# Designing a minibinder for a transposase-like protein

How does a small helical protein grip a surface where greasy side chains lie among charged and polar ones? This site on a transposase-like protein from Enterobacteriaceae mixes leucines and a phenylalanine with several arginines, so a binder must cover hydrocarbon without stranding charges away from water.

Target: MAEVINRHPERKRFIRALPDAERQALAAMVVRRRQLIAMLVAERNRLYPSHPQNKKSINTIIKALEDELARLEKDMNSHIRNHFKRLLSA

Starting binder, 83 residues: GKEEIARKIEDAVDKLANAFVAIPISPERREEHRRRLESIKRDLEEIRRMLEESTEDVSELKRKFTVLEKIYESVLELYRNAQ

Co-folded model of the target and the binder:
């Protein structure tokens, strides 16, 4: 289908917008990042007022959220950049 | 010349990827992200002027730039939808 489109006046549609599936994937990563940030903010807000017995648990969760957020952001950047570069090369 | 235009296109791709990762969910950062997208738009306008003024054969760069503009529009739409 894509190759046939390249031979017709409709080939401009091929590059007008991101396909719906790819746009949905980008939106999903945005939503997940937002969720992780909200969790991190909430856990950080709990740390100072928490009972000393709970601080290690809270810090463990903060660290896990920070690590996952960093991993997601690296993955998002790499995926997005590669996707955009592929679109420019088409 | 062509090399500078190509470099600016690559730089804009990187900025758009970073803008996507930074798309905000917090009201206090909304203005910062809007300014980031406006800065990218100005970079695209500069690239357009360079393509129009070039004396070299820039037809492939113009094709890439058209795709780059579509990517910008998609990122902007995702930003607006994430609010």
């Amino acid at each position: 289908m894509a190759e046939v489109i390249n031979r017709h006046p409709e080939r401009k549609r091929f590059i007008r917008a991101l396909p719906d599936a790819e746009r949905q994937a980008l939106a999903a990563m945005v939503v997940r990042r937002r969720q992780l940030i909200a969790m991190l903010v909430a856990e950080r807000n709990r740390l100072y007022p928490s009972h000393p017995q709970n601080k290690k648990s809270i810090n463990t969760i903060i660290k896990a959220l920070e690590d996952e957020l960093a991993r997601l952001e690296k993955d998002m950047n790499s995926h997005i950049r590669n996707h955009f570069k592929r679109l420019l090369s088409a | 010349g062509k090399e500078e235009i190509a470099r600016k296109i690559e730089d804009a791709v990187d900025k758009l990827a970073n803008a996507f990762v930074a798309i905000p969910i917090s009201p206090e950062r909304r203005e910062e992200h809007r300014r980031r997208l406006e800065s990218i738009k100005r970079d695209l306008e500069e690239i357009r002027r360079m393509l129009e003024e070039s004396t070299e054969d820039v037809s492939e760069l113009k094709r890439k730039f058209t795709v780059l503009e579509k990517i910008y529009e998609s990122v902007l739409e995702l930003y607006r939808n994430a609010q």

All structures and binding outcomes here are computed, and none has been measured. Each variant mutates the binder and is compared with the baseline, the best design so far.

## Helix 1 and the centre of the site

How do D14->L, F20->L and I71->A together alter binding?

Prediction: The interaction is greatly diminished. In the baseline, D14 forms a salt bridge with target R81, F20 rests against target L26, V30 and I80, and I71 meets target F84 and L87. The variant cannot be placed reliably. It removes a charge and shrinks two hydrophobic side chains, so no single mutation can be blamed.

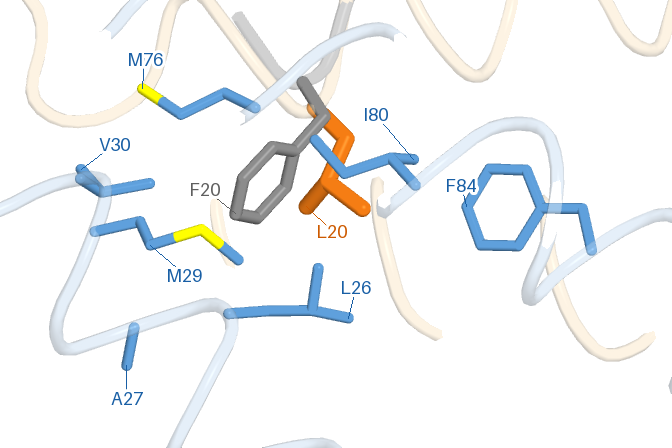
F20->L on the baseline pose near target L26, V30 and I80, with the old side chain gray, the new one orange and target residues blue. These views use one predicted model apiece and draw its polar contacts as dashes; a bond that most other predictions lack is treated as absent in the text.

Is the F20->D variant a stronger binder?

Prediction: No, it is far weaker, with no dependable pose. Aspartate probably fails to cover target L26, V30 and I80 as the ring does, and its charge would be costly to bury.

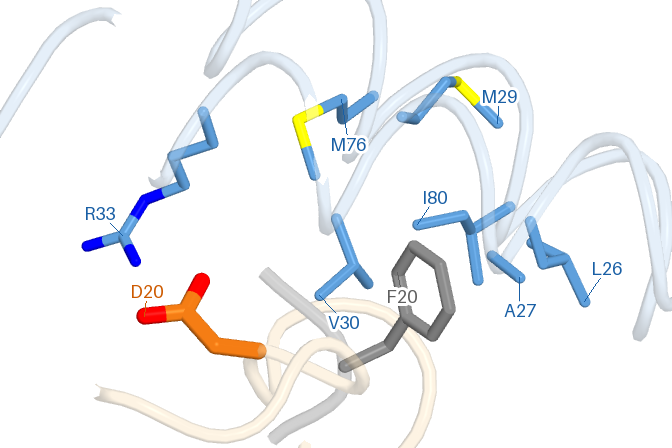
F20->D on the baseline pose, among target L26, V30 and I80.

## The interface edges and supporting helices

Are N18->P and K64->Y a good idea or a bad one for binding?

Prediction: A good idea; affinity rises, and this becomes the baseline. In helix 1, P18 only grazes target N77, to which N18 was hydrogen-bonded. In helix 3, Y64 keeps lysine's contact with target L88, perhaps offering a better hydrophobic surface. The pose shifts: binder A17 gains target N77, V67 trades target L88 for F84, and K70 reaches target A17, while V13 and L16 lose target L88 and F84 respectively. Neither mutation can be credited alone.

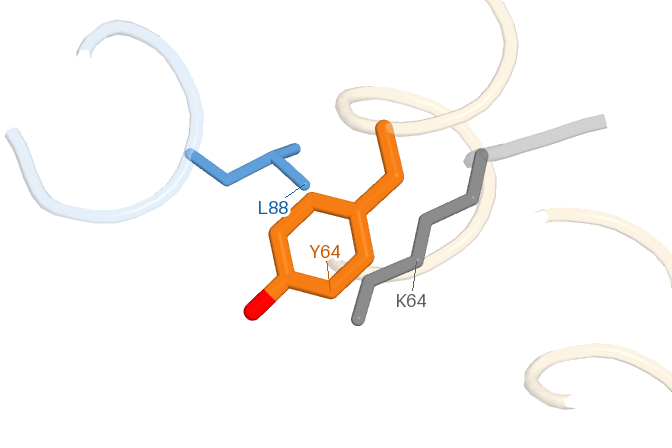
K64->Y beside target L88.

Would you call E52->D a gain or a loss?

Prediction: Seemingly a large loss. E52, in helix 2, has no lasting target contact, yet the variant has no trustworthy pose. Aspartate is a poorer helix former, but the contacts offer no explanation.

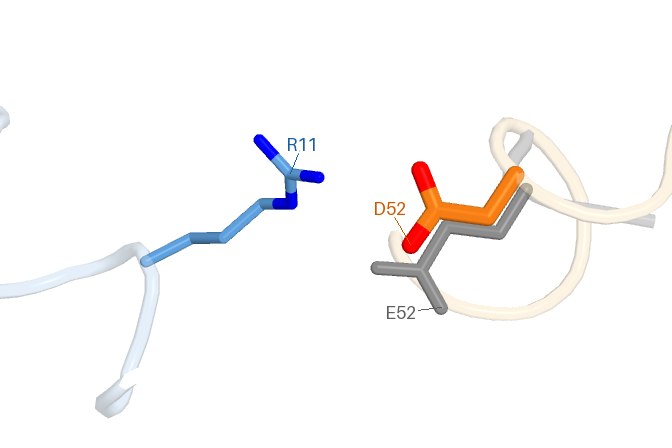
E52->D on the baseline pose, with target R11.

How does F20->V alter the interaction?

Prediction: It is sharply diminished, and placement becomes uncertain. F20 now nestles among target L26, M29, V30, M76 and I80. Valine is hydrophobic too, but probably too short to fill that pocket.

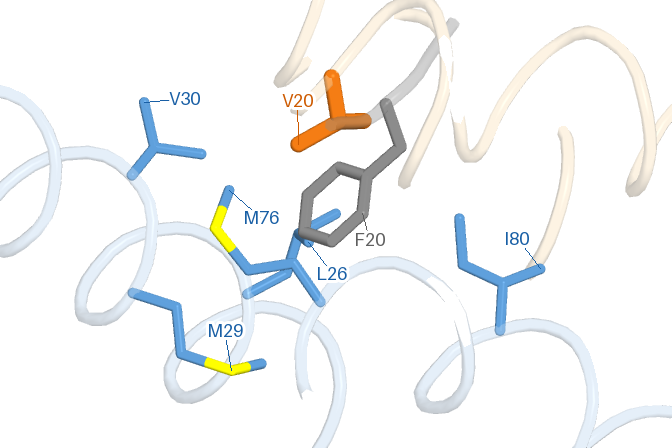
F20->V among target L26, M29, V30, M76 and I80.

Does S26->A make a stronger binder?

Prediction: No, a much weaker one, without a reliable pose. S26 lies in the loop after helix 1 and has no regular target partner. Its hydroxyl might cap the next helix, though the contacts cannot tell us.

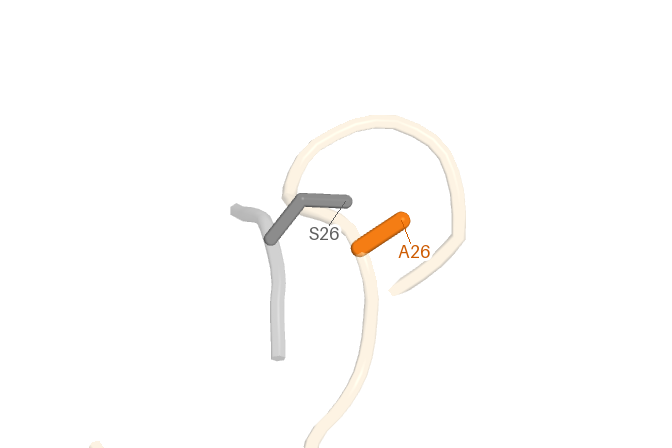
S26->A on the baseline pose, with no target residue close enough to draw.

Y64->Q with F65->L: good idea or bad?

Prediction: Bad; binding drops steeply and no convincing pose emerges. Glutamine replaces the ring lying against target L88, while neighbouring F65 has no stable target contact. Lost hydrophobic cover is plausible, but this pair cannot separate the two mutations.

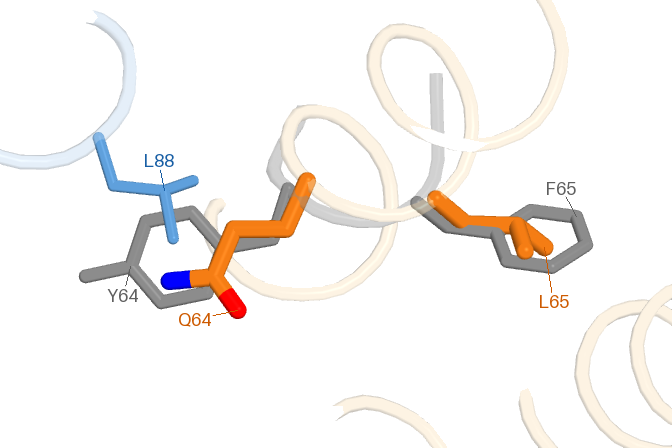
Y64->Q and F65->L on the baseline pose, with target L88.

Is E52->L with L68->V a gain or a loss?

Prediction: Apparently a heavy loss, with the pose unresolved. E52 makes no consistent target contact, and L68, in helix 3, only brushes target F84. Such sparse contacts do not account for the drop.

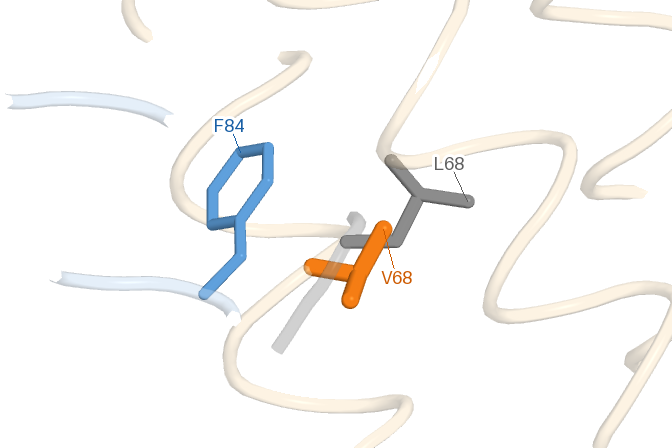
L68->V near target F84.

What does K8->A do to the interaction?

Prediction: It is greatly diminished, and the binder's position becomes doubtful. K8, in helix 1, has no persistent target partner, so the contacts leave this unexplained.

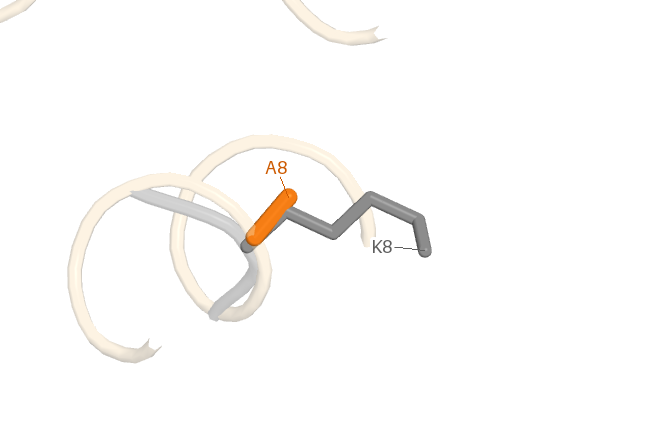
K8->A on the baseline pose, with no target residue within drawing range.

## The central pocket and helix 3

Is F20->R a stronger binder?

Prediction: No, it is far weaker and lacks a credible pose. Arginine has length, but would bring charge among target L26, M29, V30, M76 and I80. Together with the aspartate and valine results, this suggests the pocket needs both bulk and hydrophobicity.

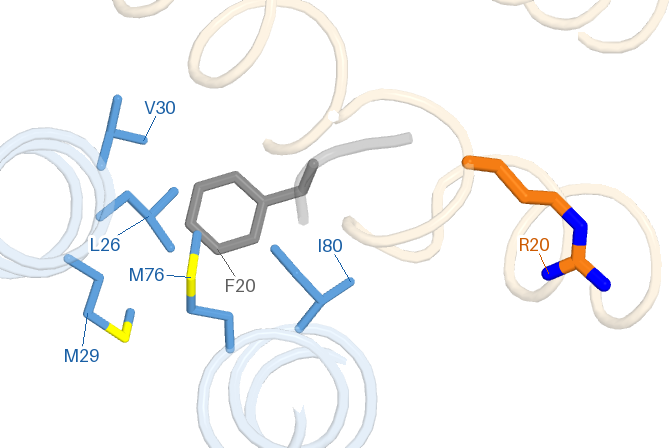
F20->R on the baseline pose, among target L26, M29, V30, M76 and I80.

Is pairing S59->T with Y64->Q a good idea?

Prediction: A bad idea; binding drops. Position 59, in helix 3, has no sustained target contact with either side chain. Q64 still touches target L88, but in a different pose. Both variants containing Q64 lose ground, hinting that glutamine covers this leucine less well than tyrosine.

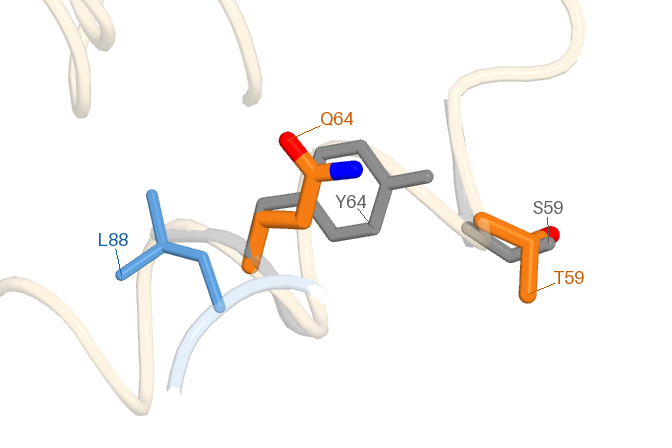
Y64->Q and S59->T with target L88, the old binder laid onto the new pose.

Do F65->L, E73->A and L78->V amount to a gain or a loss?

Prediction: Seemingly a gain, and this becomes the baseline. All lie in helix 3. Binder positions 65 and 73 have no lasting target contact before or after. V78 keeps leucine's contacts with target L26 and A27 and adds V30, while K70 loses target A17. The shorter side chain may fit more snugly, although the credit cannot be divided.

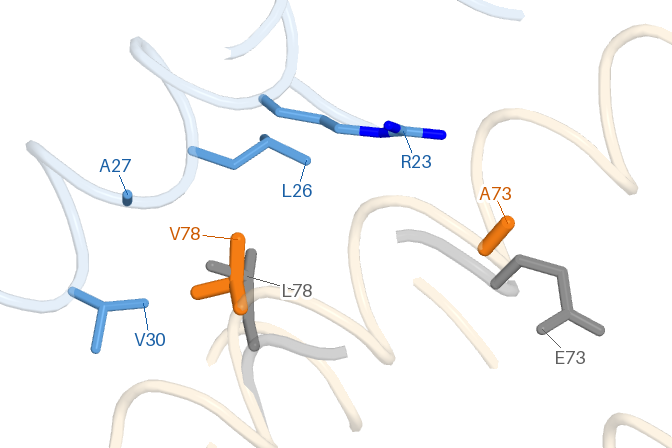
L78->V and E73->A, with target R23, L26, A27 and V30.

How do K41->Q and Y64->Q alter the interaction?

Prediction: It is severely diminished, leaving no reliable pose. K41, in helix 2, has no regular target partner. Y64 both lies against target L88 and hydrogen-bonds to its backbone in this baseline, making its replacement the likelier cause.

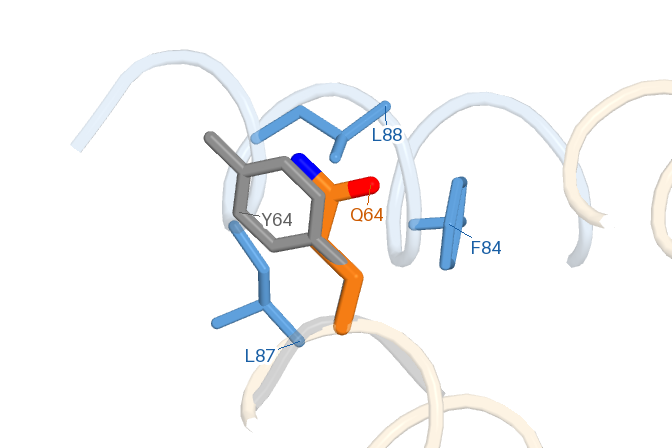
Y64->Q on the baseline pose, near target F84, L87 and L88.

## Helix 1, the loop and the polar rim

Do P18->E, V21->R and V78->L give a stronger binder?

Prediction: No, a weaker one. P18 skims target N77 and R81, whereas E18 skims only N77. V21 sits against target E73, M76 and N77; R21 forms a salt bridge with E73 and a backbone hydrogen bond with target R33, but loses M76 and N77. L78 gives up target V30. The new polar contacts apparently fail to repay the lost packing.

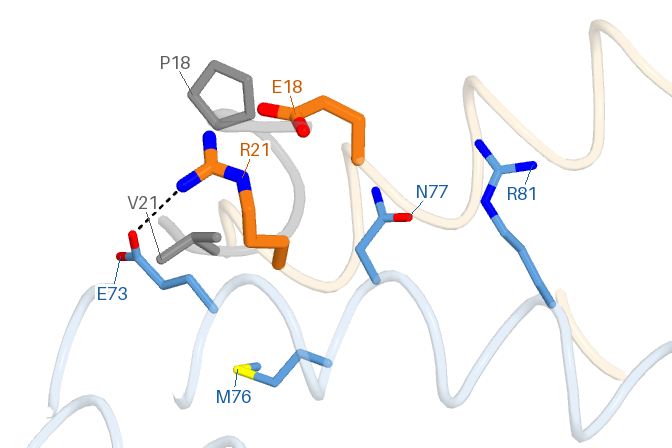
V21->R and P18->E, with target E73, M76, N77 and R81.

Y64->Q with K70->R: good or bad for binding?

Prediction: Bad; binding falls sharply and no pose is dependable. K70, in helix 3, has no consistent target contact, while Y64 supplies packing and a hydrogen bond at target L88. Suspicion again falls on losing tyrosine, though this variant alone cannot settle it.

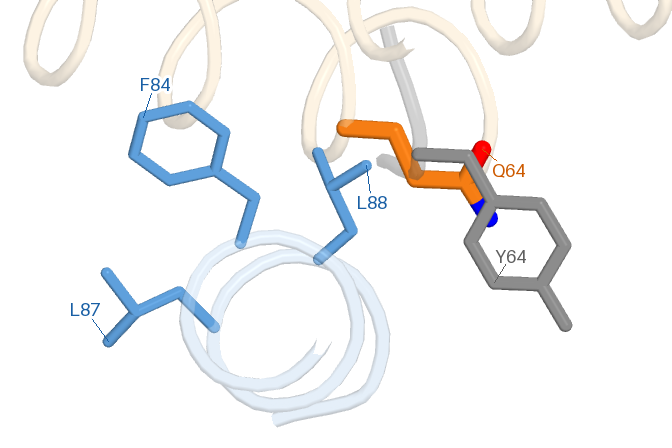
Y64->Q near target F84, L87 and L88.

Would you judge D14->W, A17->D and I25->E a gain or a loss?

Prediction: Seemingly a major loss, with placement uncertain. Tryptophan cannot keep D14's salt bridge to target R81. Binder A17 tucks against target N77, I80 and R81, and loop residue I25 lies along target R34 and I37. Acids might seem suited to those arginines, but each would also confront an isoleucine. Any of the three could be responsible.

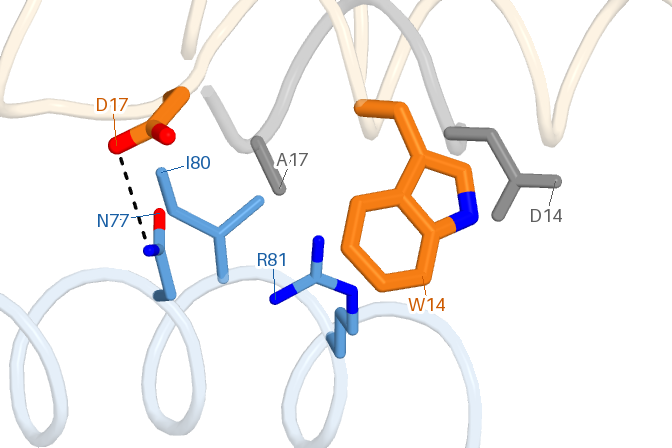
A17->D and D14->W, with target N77, I80 and R81.

How do A17->H, P24->Q and I71->D affect the interaction?

Prediction: It is greatly diminished, with no convincing pose. Histidine may crowd target N77, I80 and R81, where alanine fits. Aspartate puts charge where I71 meets target I80, H83 and F84. P24 barely reaches target R34, but may shape the loop. Their effects remain entangled.

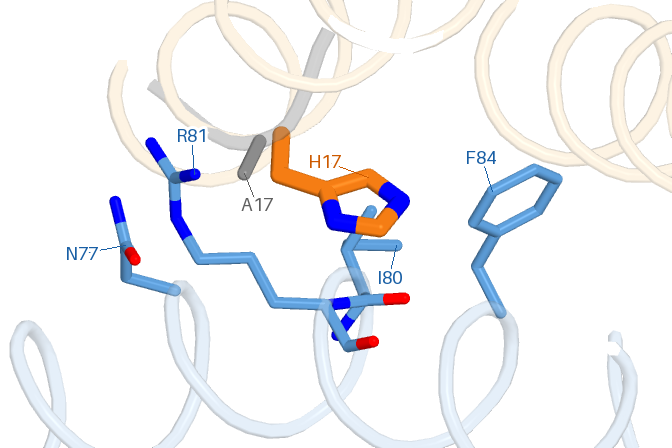
A17->H on the baseline pose, with target N77, I80, R81 and F84.

Is K70->R alone a stronger binder?

Prediction: Yes, stronger, and it becomes the baseline. Where lysine has no steady partner, R70 rests against target loop residue R16 and hydrogen-bonds to its backbone, probably helped by arginine's reach and multiple donors. Since this variant differs from the earlier Y64->Q, K70->R pair only at position 64, that pair's loss traces to Y64->Q.

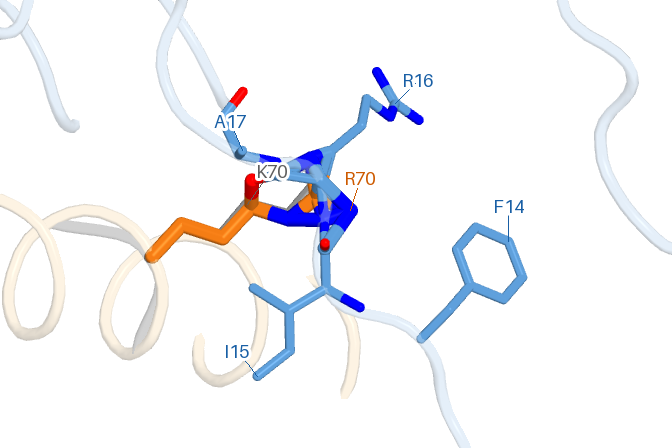
K70->R with target F14, I15, R16 and A17, the old binder laid onto the new pose.

## What this target asks of a binder

The best design carries N18->P, K64->Y, F65->L, K70->R, E73->A and L78->V. It is predicted to bind far better than the starting binder, with a confidently modelled interface.

Final binder: GKEEIARKIEDAVDKLAPAFVAIPISPERREEHRRRLESIKRDLEEIRRMLEESTEDVSELKRYLTVLERIYASVLEVYRNAQ

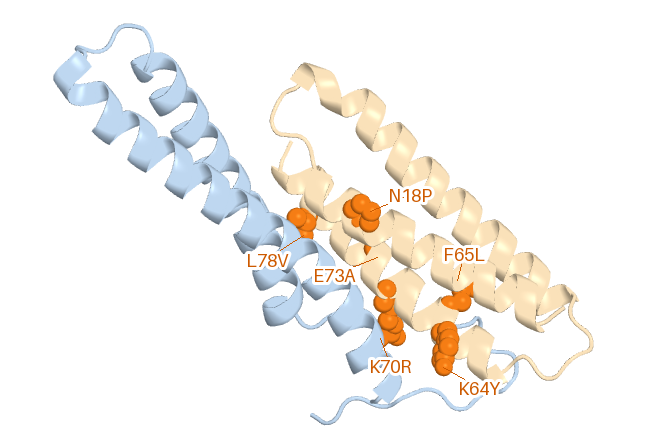
The final complex, with the target pale blue, the binder pale orange and side chains differing from the start as orange spheres.

The predictions favor a large hydrophobic side chain at binder position 20, with phenylalanine filling the pocket of target L26, M29, V30, M76 and I80. They favor tyrosine over glutamine at 64, against target L88, and arginine over lysine at 70, reaching the backbone of target R16.

Other preferences rest on combined mutations and are less certain: an acid at binder position 14 for target R81, a small residue at 17, valines at 21 and 78, and isoleucines at 25 and 71. Binder V13, V67 and L68 help cover target F84 in the model.

The predictions argue against shrinking or charging position 20, and caution against trading hydrophobic packing for charge. Even binder residues without steady target contacts need care, since mutations at K8, S26 and E52 each bring a large predicted loss.